# Reading a minibinder interface, mutant by mutant

A proline set within a helix is the most distinctive residue at this site on a bacterial ArsR family transcriptional regulator. Around it lie hydrophobic side chains, bordered by charged ones. The structures and binding effects described here are computed, not measured, and may be mistaken.

Target sequence: MRPLTDEQLINPILNCNSKIDILRVLVRAEEPLTGRRIALLGGISGRSCQLSLQALTEAGILIRKVVGRAHTYTLNRDHRLVREVVIPLFQTEDALVS

Starting minibinder, 65 residues: QSSSEKDKEFIRLLAHFMKLKAKEESKEEAREKAYAAFDLIFPDSPDYDDLAEEFEELLEVIDNQ

Here is the predicted structure of the unmutated complex.
């Protein structure tokens, strides 16, 4: 069993936040986004964003596509949680907070 | 805003959303969706047990409606 790196010790806290920010950004997006653009719009570090994008893609929540030399991400609208929770939650978020 | 504070704000938002959904769906279906979303976001969080306890308290409001 290998020891945790310094980043792995820090990332659990950041990683939870990154998934929330990524999902909010992608619900509000009108186009597929690169990981760099998602990180910028979500105000999250590039590394934390990439770890969370990988996790969300593996869970079937996001679809990753190769466009040229970049990866773009969209929400998987066929996934029940995306359709029934993620999209409507963030679409109504402003109304729930106001 | 700290990671922990953002997590707590999110579970309050999620619980509020599920409370509204429970008025349109069964309470059991709303709770199932709520925990599925919770486990998507927080499966490896070091604060999982504390967050889950707080989340369950928020969802109990749904059961009382």
């Amino acid at each position: 069993m290998r020891p945790l790196t310094d980043e792995q010790l820090i990332n659990p806290i950041l990683n939870c936040n990154s998934k929330i920010d990524i999902l909010r950004v992608l619900v509000r997006a009108e186009e597929p986004l690169t990981g760099r653009r998602i990180a910028l719009l979500g105000g999250i570090s590039g590394r934390s964003c990439q770890l969370s994008l990988q996790a969300l893609t593996e869970a079937g929540i996001l679809i990753r596509k190769v466009v040229g030399r970049a990866h773009t991400y969209t929400l998987n609208r066929d996934h029940r949680l995306v359709r029934e929770v993620v999209i409507p939650l963030f679409q109504t978020e402003d109304a729930l907070v106001s | 805003q700290s990671s922990s504070e953002k997590d707590k704000e999110f579970i309050r938002l999620l619980a509020h959303f599920m409370k509204l959904k429970a008025k349109e769906e069964s309470k059991e279906e709303a709770r199932e969706k709520a925990y599925a979303a919770f486990d998507l976001i927080f499966p490896d969080s070091p604060d999982y047990d504390d967050l889950a306890e707080e989340f369950e308290e928020l969802l109990e409001v749904i059961d009382n409606q």

Mutations are always in the binder. Each mutant is made from, and compared with, the best design so far, called the template.

## 1. L14R and D44E

Binder L14, in the first helix, grazes target V85 and L89, while D44, in a loop, has no steady contact. How would you rate the predicted binding with L14R and D44E: better, worse or equivalent?

Far worse, with no reliable pose. Arginine may put a charge too near a hydrophobic surface, though the two mutations cannot be separated.

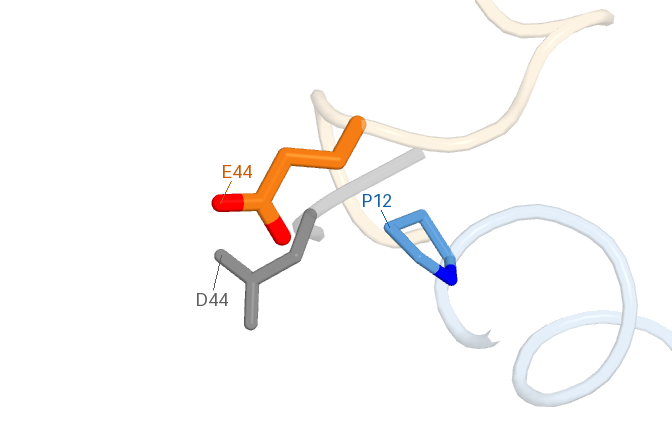
D44E near target P12, overlaid on the earlier pose, with the old side chain gray, the new one orange and target residues blue. Only one of the repeated predictions is pictured each time, with dashes for its possible hydrogen bonds; the text goes by what most predictions agree on, which may be fewer bonds.

## 2. A36L and L40F

In the binder's second helix, A36 rests on target L81. Binder L40 lies against target L56 and I61 and makes a backbone hydrogen bond to K19. Is the A36L, L40F mutant predicted to bind more strongly?

No, more weakly, and its placement is uncertain. Both side chains remain hydrophobic but grow, so crowding is plausible.

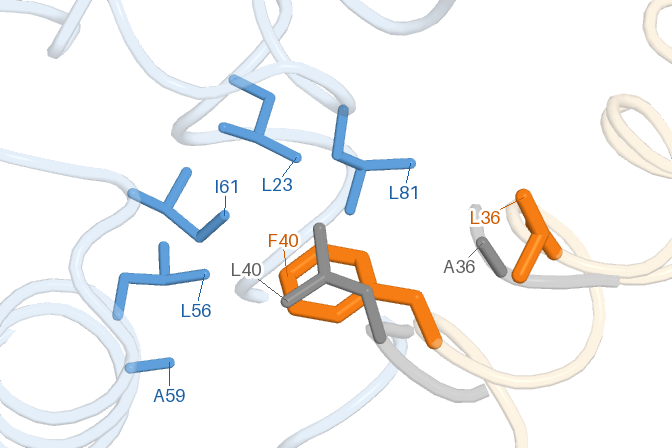
L40F and A36L with target L23, L56, A59, I61 and L81.

## 3. H16E and P43E

Binder H16, in the first helix, leans on target L96, and P43, ending the second, brushes target K19. Does predicted binding survive H16E and P43E intact?

Yes, and it improves, so this mutant becomes the template. Binder E16 only grazes target L96, but E43 forms a salt bridge with target K19. That charge pair is a likely source of the gain, although neither mutation is tested alone.

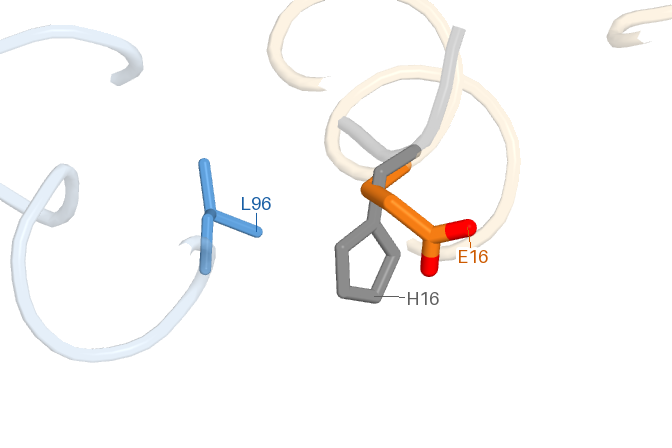
H16E beside target L96.

## 4. M18A and A36E

Binder M18, in the first helix, has no steady contact in this template, and A36 still touches target L81. Would you expect M18A and A36E to help the binder engage?

Yes, the prediction is that they help, and both are carried forward. Binder A18 makes no steady contact either, while E36 forms a salt bridge with target R80. Binder K33 stops packing against target R80 and E84 but keeps its salt bridge to E84. Glutamate probably suits position 36 because it reaches the arginine, though M18A may contribute.

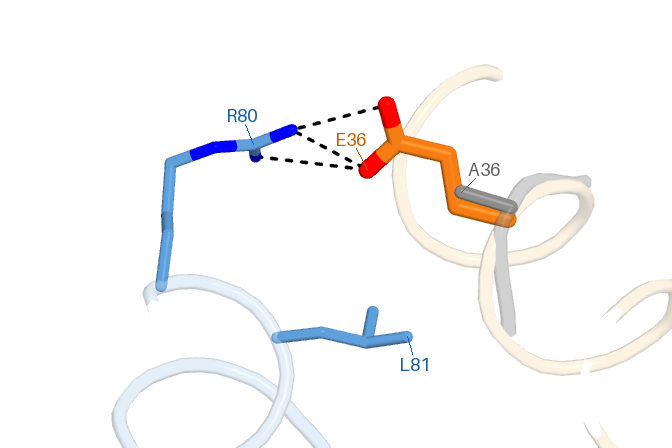
A36E with target R80 and L81.

## 5. L20I and I41V

Binder L20, in the first helix, has no regular partner on the target, while I41, in the second, sits against target I20. Is it fair to say that L20I with I41V outperforms the template in predicted binding?

No, it falls far short, without a trustworthy pose. Isoleucine moves leucine's branch nearer the backbone, and valine is one carbon smaller than isoleucine. The contacts do not explain so large a loss from such modest changes.

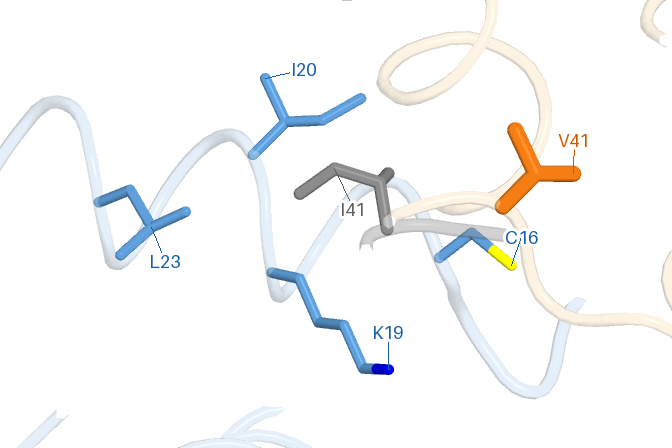
I41V overlaid on the earlier pose, with target C16, K19, I20 and L23.

## 6. F17Y, K33M and A37P

Binder F17, in the first helix, spreads across target V85, P88, L89 and L96. In the second, K33 pairs with target E84, and A37 skims target L81 and V85. Are F17Y, K33M and A37P a predicted upgrade?

No, a steep downgrade, with no dependable placement. Tyrosine brings a hydroxyl to a nonpolar patch, methionine cannot form the salt bridge, and proline tends to disrupt helices. Any could be responsible.

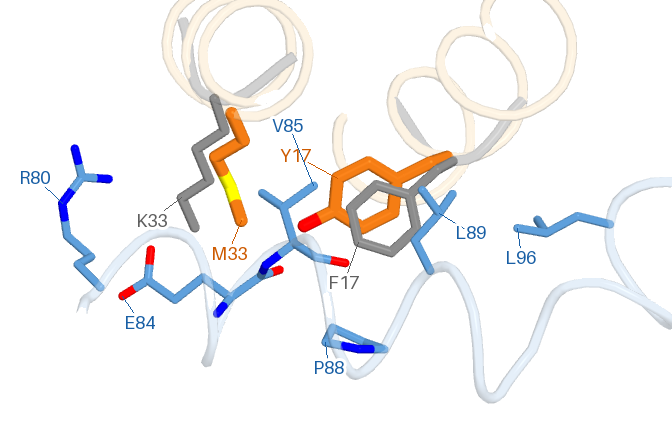
F17Y and K33M overlaid on the earlier pose, with target R80, E84, V85, P88, L89 and L96.

## 7. E16V and I41E

Binder E16 lightly touches target L96, and I41 contacts target I20. Do E16V and I41E make a better, worse or equivalent binder in the model?

A much worse one, whose position is unresolved. Glutamate may be poorly accommodated against the target's isoleucine, since burying a charge costs hydration.

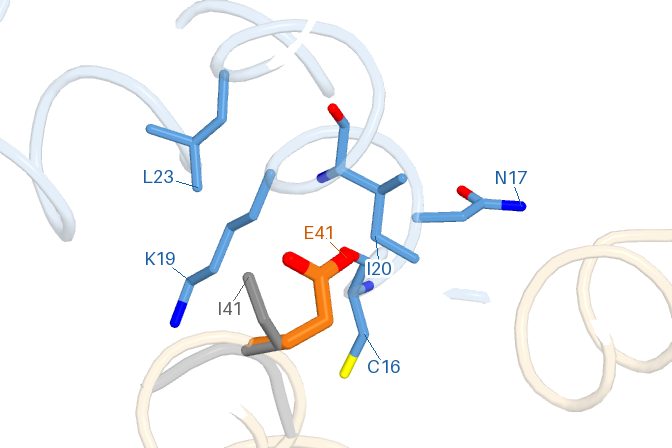
I41E overlaid on the earlier pose, with target C16, N17, K19, I20 and L23.

## 8. E16G and I41D

The same binder positions, beside target L96 and I20 respectively, now receive glycine and aspartate. Is this mutant computed to be a stronger binder?

No, it is far weaker and finds no convincing pose. Aspartate again puts an acid at a hydrophobic contact, and glycine may loosen the first helix.

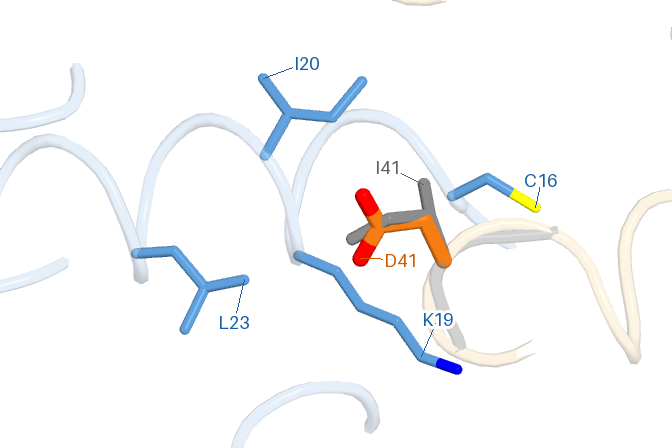
I41D overlaid on the earlier pose, with target C16, K19, I20 and L23.

## 9. L14I and L40E

In this template, binder L14 touches target L89. Binder L40 nestles against target L56, I61 and L81, its backbone bonded to K19. Does modelled binding hold up under L14I and L40E?

No, it weakens sharply, leaving no credible pose. A carboxylate among those nonpolar side chains is the likelier problem, though isoleucine may also fit poorly.

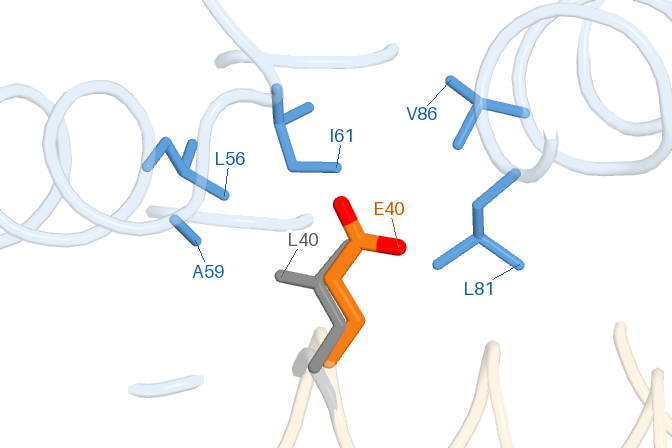
L40E overlaid on the earlier pose, with target L56, A59, I61, L81 and V86.

## 10. K6E and L13F

In the first helix, binder K6 forms a salt bridge with target D21, and L13 lies along target L89, E93 and L96. Would you expect K6E and L13F to aid engagement?

No, they are predicted to hinder it greatly, and the pose is uncertain. Reversing the charge sets one acid against another, while phenylalanine may overfill the leucine's space.

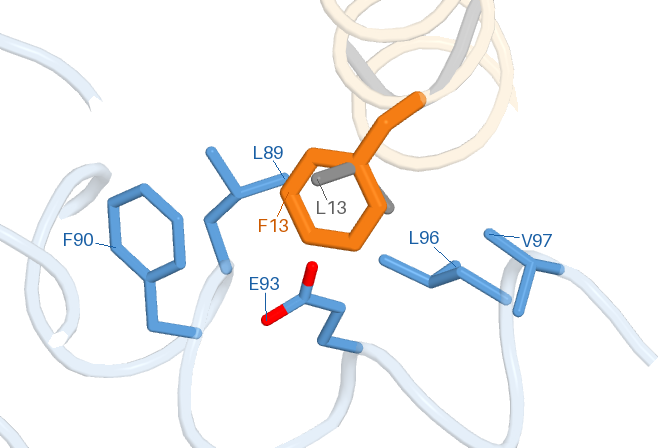
L13F overlaid on the earlier pose, with target L89, F90, E93, L96 and V97.

## 11. K33S and E43G

Binder K33 and E43 form salt bridges with target E84 and K19, respectively. Does the K33S, E43G mutant beat the template in predicted binding?

No, it trails by a wide margin and cannot be placed reliably. Neither replacement is charged, so the result suggests that these pairings matter, without showing which matters more.

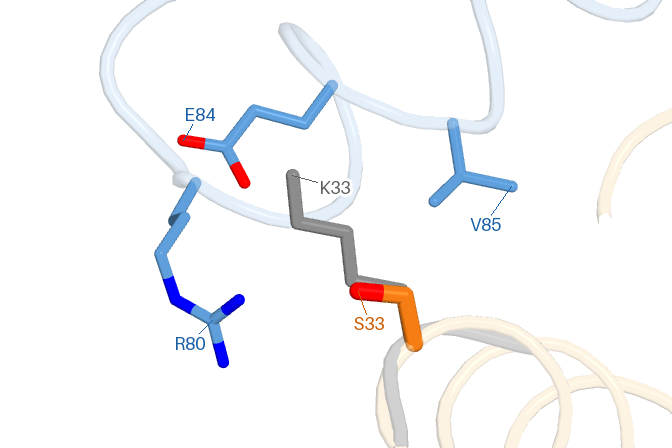
K33S overlaid on the earlier pose, with target R80, E84 and V85.

## 12. E36A and S45D

Binder E36 pairs with target R80, while S45, in the loop, has no lasting contact. Are E36A and S45D an upgrade in the model?

No, a large downgrade, with no settled pose. Alanine gives up the salt bridge, but earlier templates dock with alanine here, so S45D or the intervening M18A may share the blame.

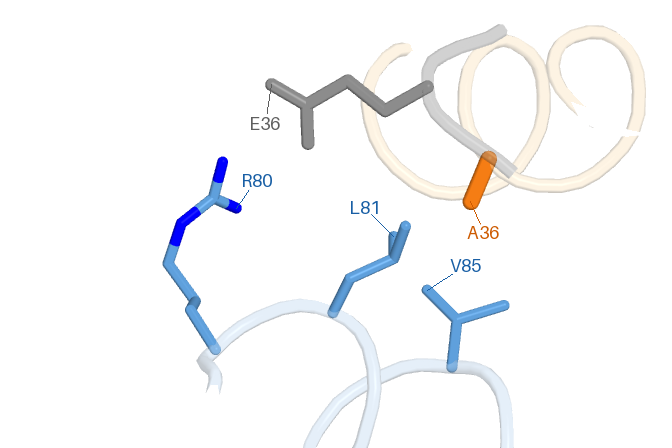
E36A overlaid on the earlier pose, with target R80, L81 and V85.

## 13. L13F and A37I

Binder L13 meets target L89, E93 and L96, and A37 just reaches target L81 and V85. Is predicted binding better, worse or equivalent with L13F and A37I?

Far worse, and the docking is unreliable. Both mutations add bulk where room may be limited. Phenylalanine at 13 has now fared badly with different partners, which casts suspicion on it without isolating it.

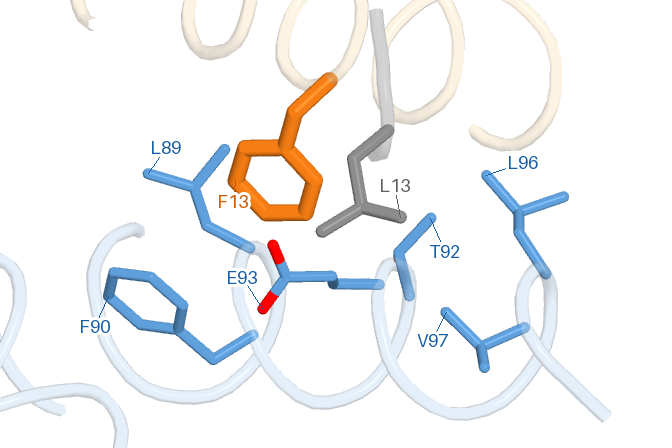
L13F with target L89, F90, T92, E93, L96 and V97.

## 14. K6L and F17S

Binder K6 pairs with target D21, and F17 covers the patch around target P88. Do K6L and F17S give a stronger predicted binder?

No, a much weaker one, lacking a clear pose. Leucine cannot pair with the aspartate, and serine probably leaves the hydrophobic patch uncovered.

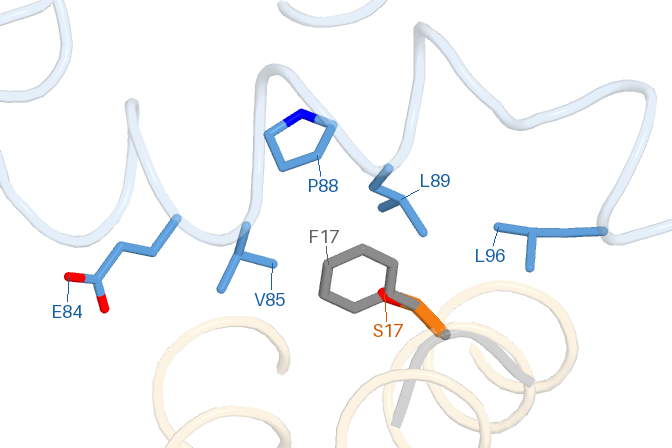
F17S overlaid on the earlier pose, with target E84, V85, P88, L89 and L96.

## 15. L20I, I41V and A52S

Binder I41 rests on target I20, while binder L20 and A52, the latter in the third helix, have no steady contact. Does predicted binding survive L20I, I41V and A52S?

Yes, and it improves, making this the new template. Binder I20 grazes target L96, V41 keeps the contact with target I20, and S52 has no steady partner. Only A52S separates this mutant from mutant 5, so it accounts for the reversal in this background. The contacts do not explain why, though an effect on the binder's own fold is possible.

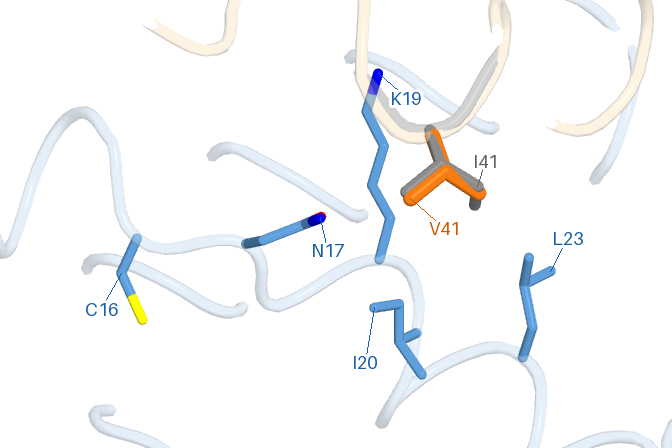
I41V with target C16, N17, K19, I20 and L23.

## 16. F10A, F17A and A37L

Binder F10, in the first helix, sits against target I20, L89 and F90. Binder F17 covers target V85, P88, L89 and L96, and A37 brushes L81 and V85. Would you expect F10A, F17A and A37L to help?

No, predicted engagement suffers badly, and no firm pose emerges. Removing both rings probably strips away much of the hydrophobic contact, and leucine at 37 may add crowding.

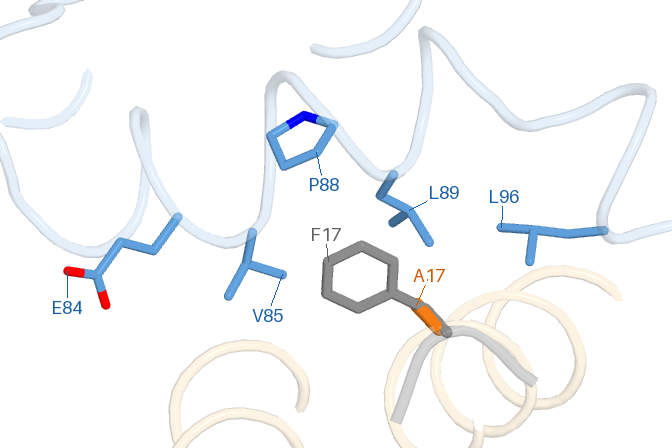
F17A overlaid on the earlier pose, with target E84, V85, P88, L89 and L96.

## 17. F17L and V41A

Binder F17 lies over the patch around target P88, and V41 touches target I20. Does F17L with V41A outperform the template in computed binding?

No, it greatly underperforms, with its placement in doubt. Both replacements are nonpolar but smaller, suggesting that hydrophobicity alone is insufficient at one or both positions.

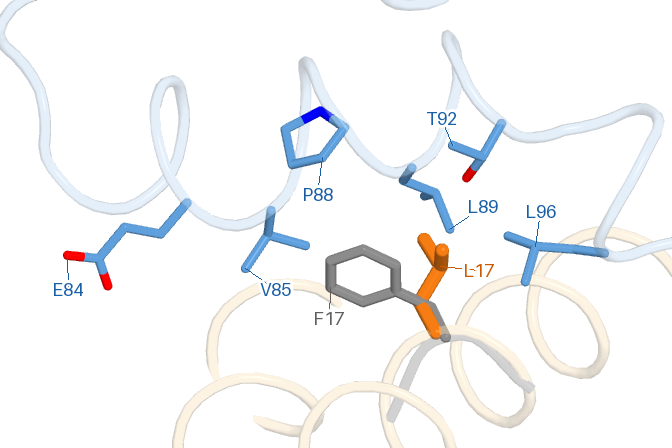
F17L overlaid on the earlier pose, with target E84, V85, P88, L89, T92 and L96.

## 18. F10L and L40M

Binder F10 contacts target I20, L89 and F90, while L40 contacts target L56, I61 and L81 and bonds through its backbone to K19. Are F10L and L40M a predicted upgrade?

No, a major downgrade, with no persuasive pose. Leucine lacks the ring's broad face, and methionine is more flexible than leucine, so either could loosen the fit.

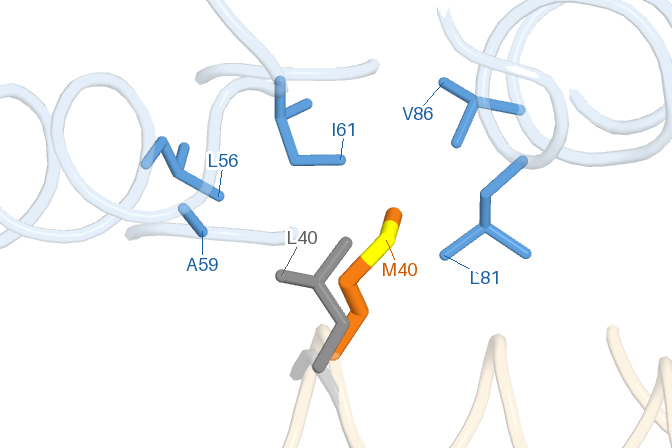
L40M overlaid on the earlier pose, with target L56, A59, I61, L81 and V86.

## 19. D7V, F17Q and E36Q

Binder D7, in the first helix, hydrogen-bonds to target N17. Binder F17 covers the patch around target P88, and E36 pairs with target R80 while touching L81. Do D7V, F17Q and E36Q leave predicted binding better, worse or equivalent?

Far worse, and the binder takes a different pose. Its V7 meets target L9 and I10, Q17 meets T92, and Q36 only skims E84. Losing the hydrogen bond, ring and salt bridge together probably removes too much support for the original arrangement.

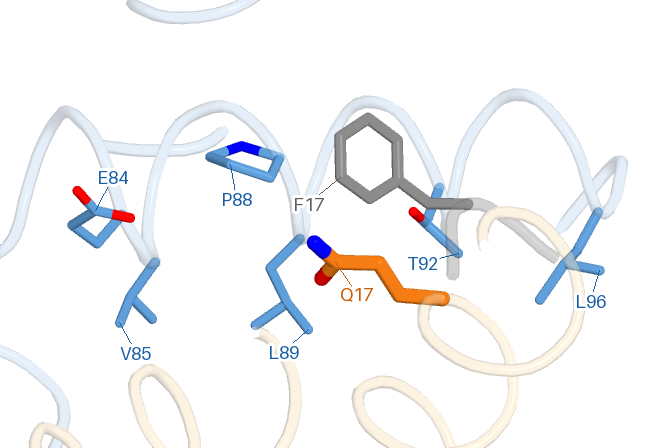
F17Q with target E84, V85, P88, L89, T92 and L96.

## What this target wants

The best design is mutant 15, which carries H16E, M18A, L20I, A36E, I41V, P43E and A52S. It is predicted to bind far better than the start, with a confidently modelled interface.

Final sequence: QSSSEKDKEFIRLLAEFAKIKAKEESKEEAREKAYEAFDLVFEDSPDYDDLSEEFEELLEVIDNQ

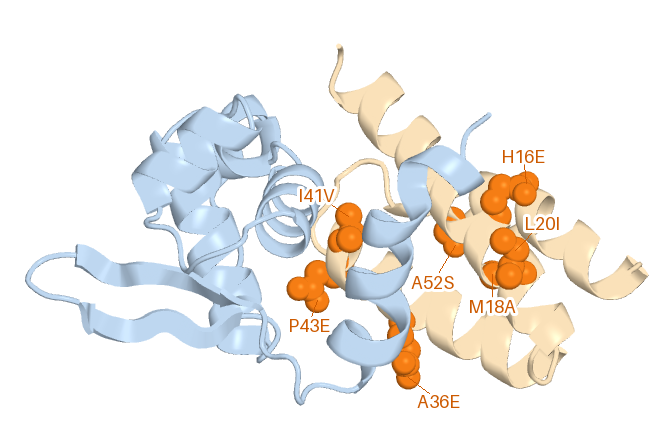
The final complex, with the target pale blue, the binder pale orange and side chains that differ from the start as orange spheres.

The predictions favor a closely fitted hydrophobic center. Binder F10 covers target I20, L89 and F90, and binder F17 covers target V85, P88, L89 and L96. Leucines suit binder position 13, along target L89, E93 and L96, and position 40, against target L56, I61 and L81. Position 41 takes valine or isoleucine against target I20, with valine favored only alongside L20I and A52S.

Around that center, the predictions favor complementary charges: binder K6 with target D21, K33 with E84, E36 with R80 and E43 with K19. Hydrogen bonds join binder D7 to target N17 and the backbone at binder L40 to target K19.

They disfavor replacing either phenylalanine, putting acids at binder positions 40 or 41, enlarging 13 or 37, and removing the salt bridges. Because mutations come in groups, these cautions rest on patterns across mutants more than on any single substitution.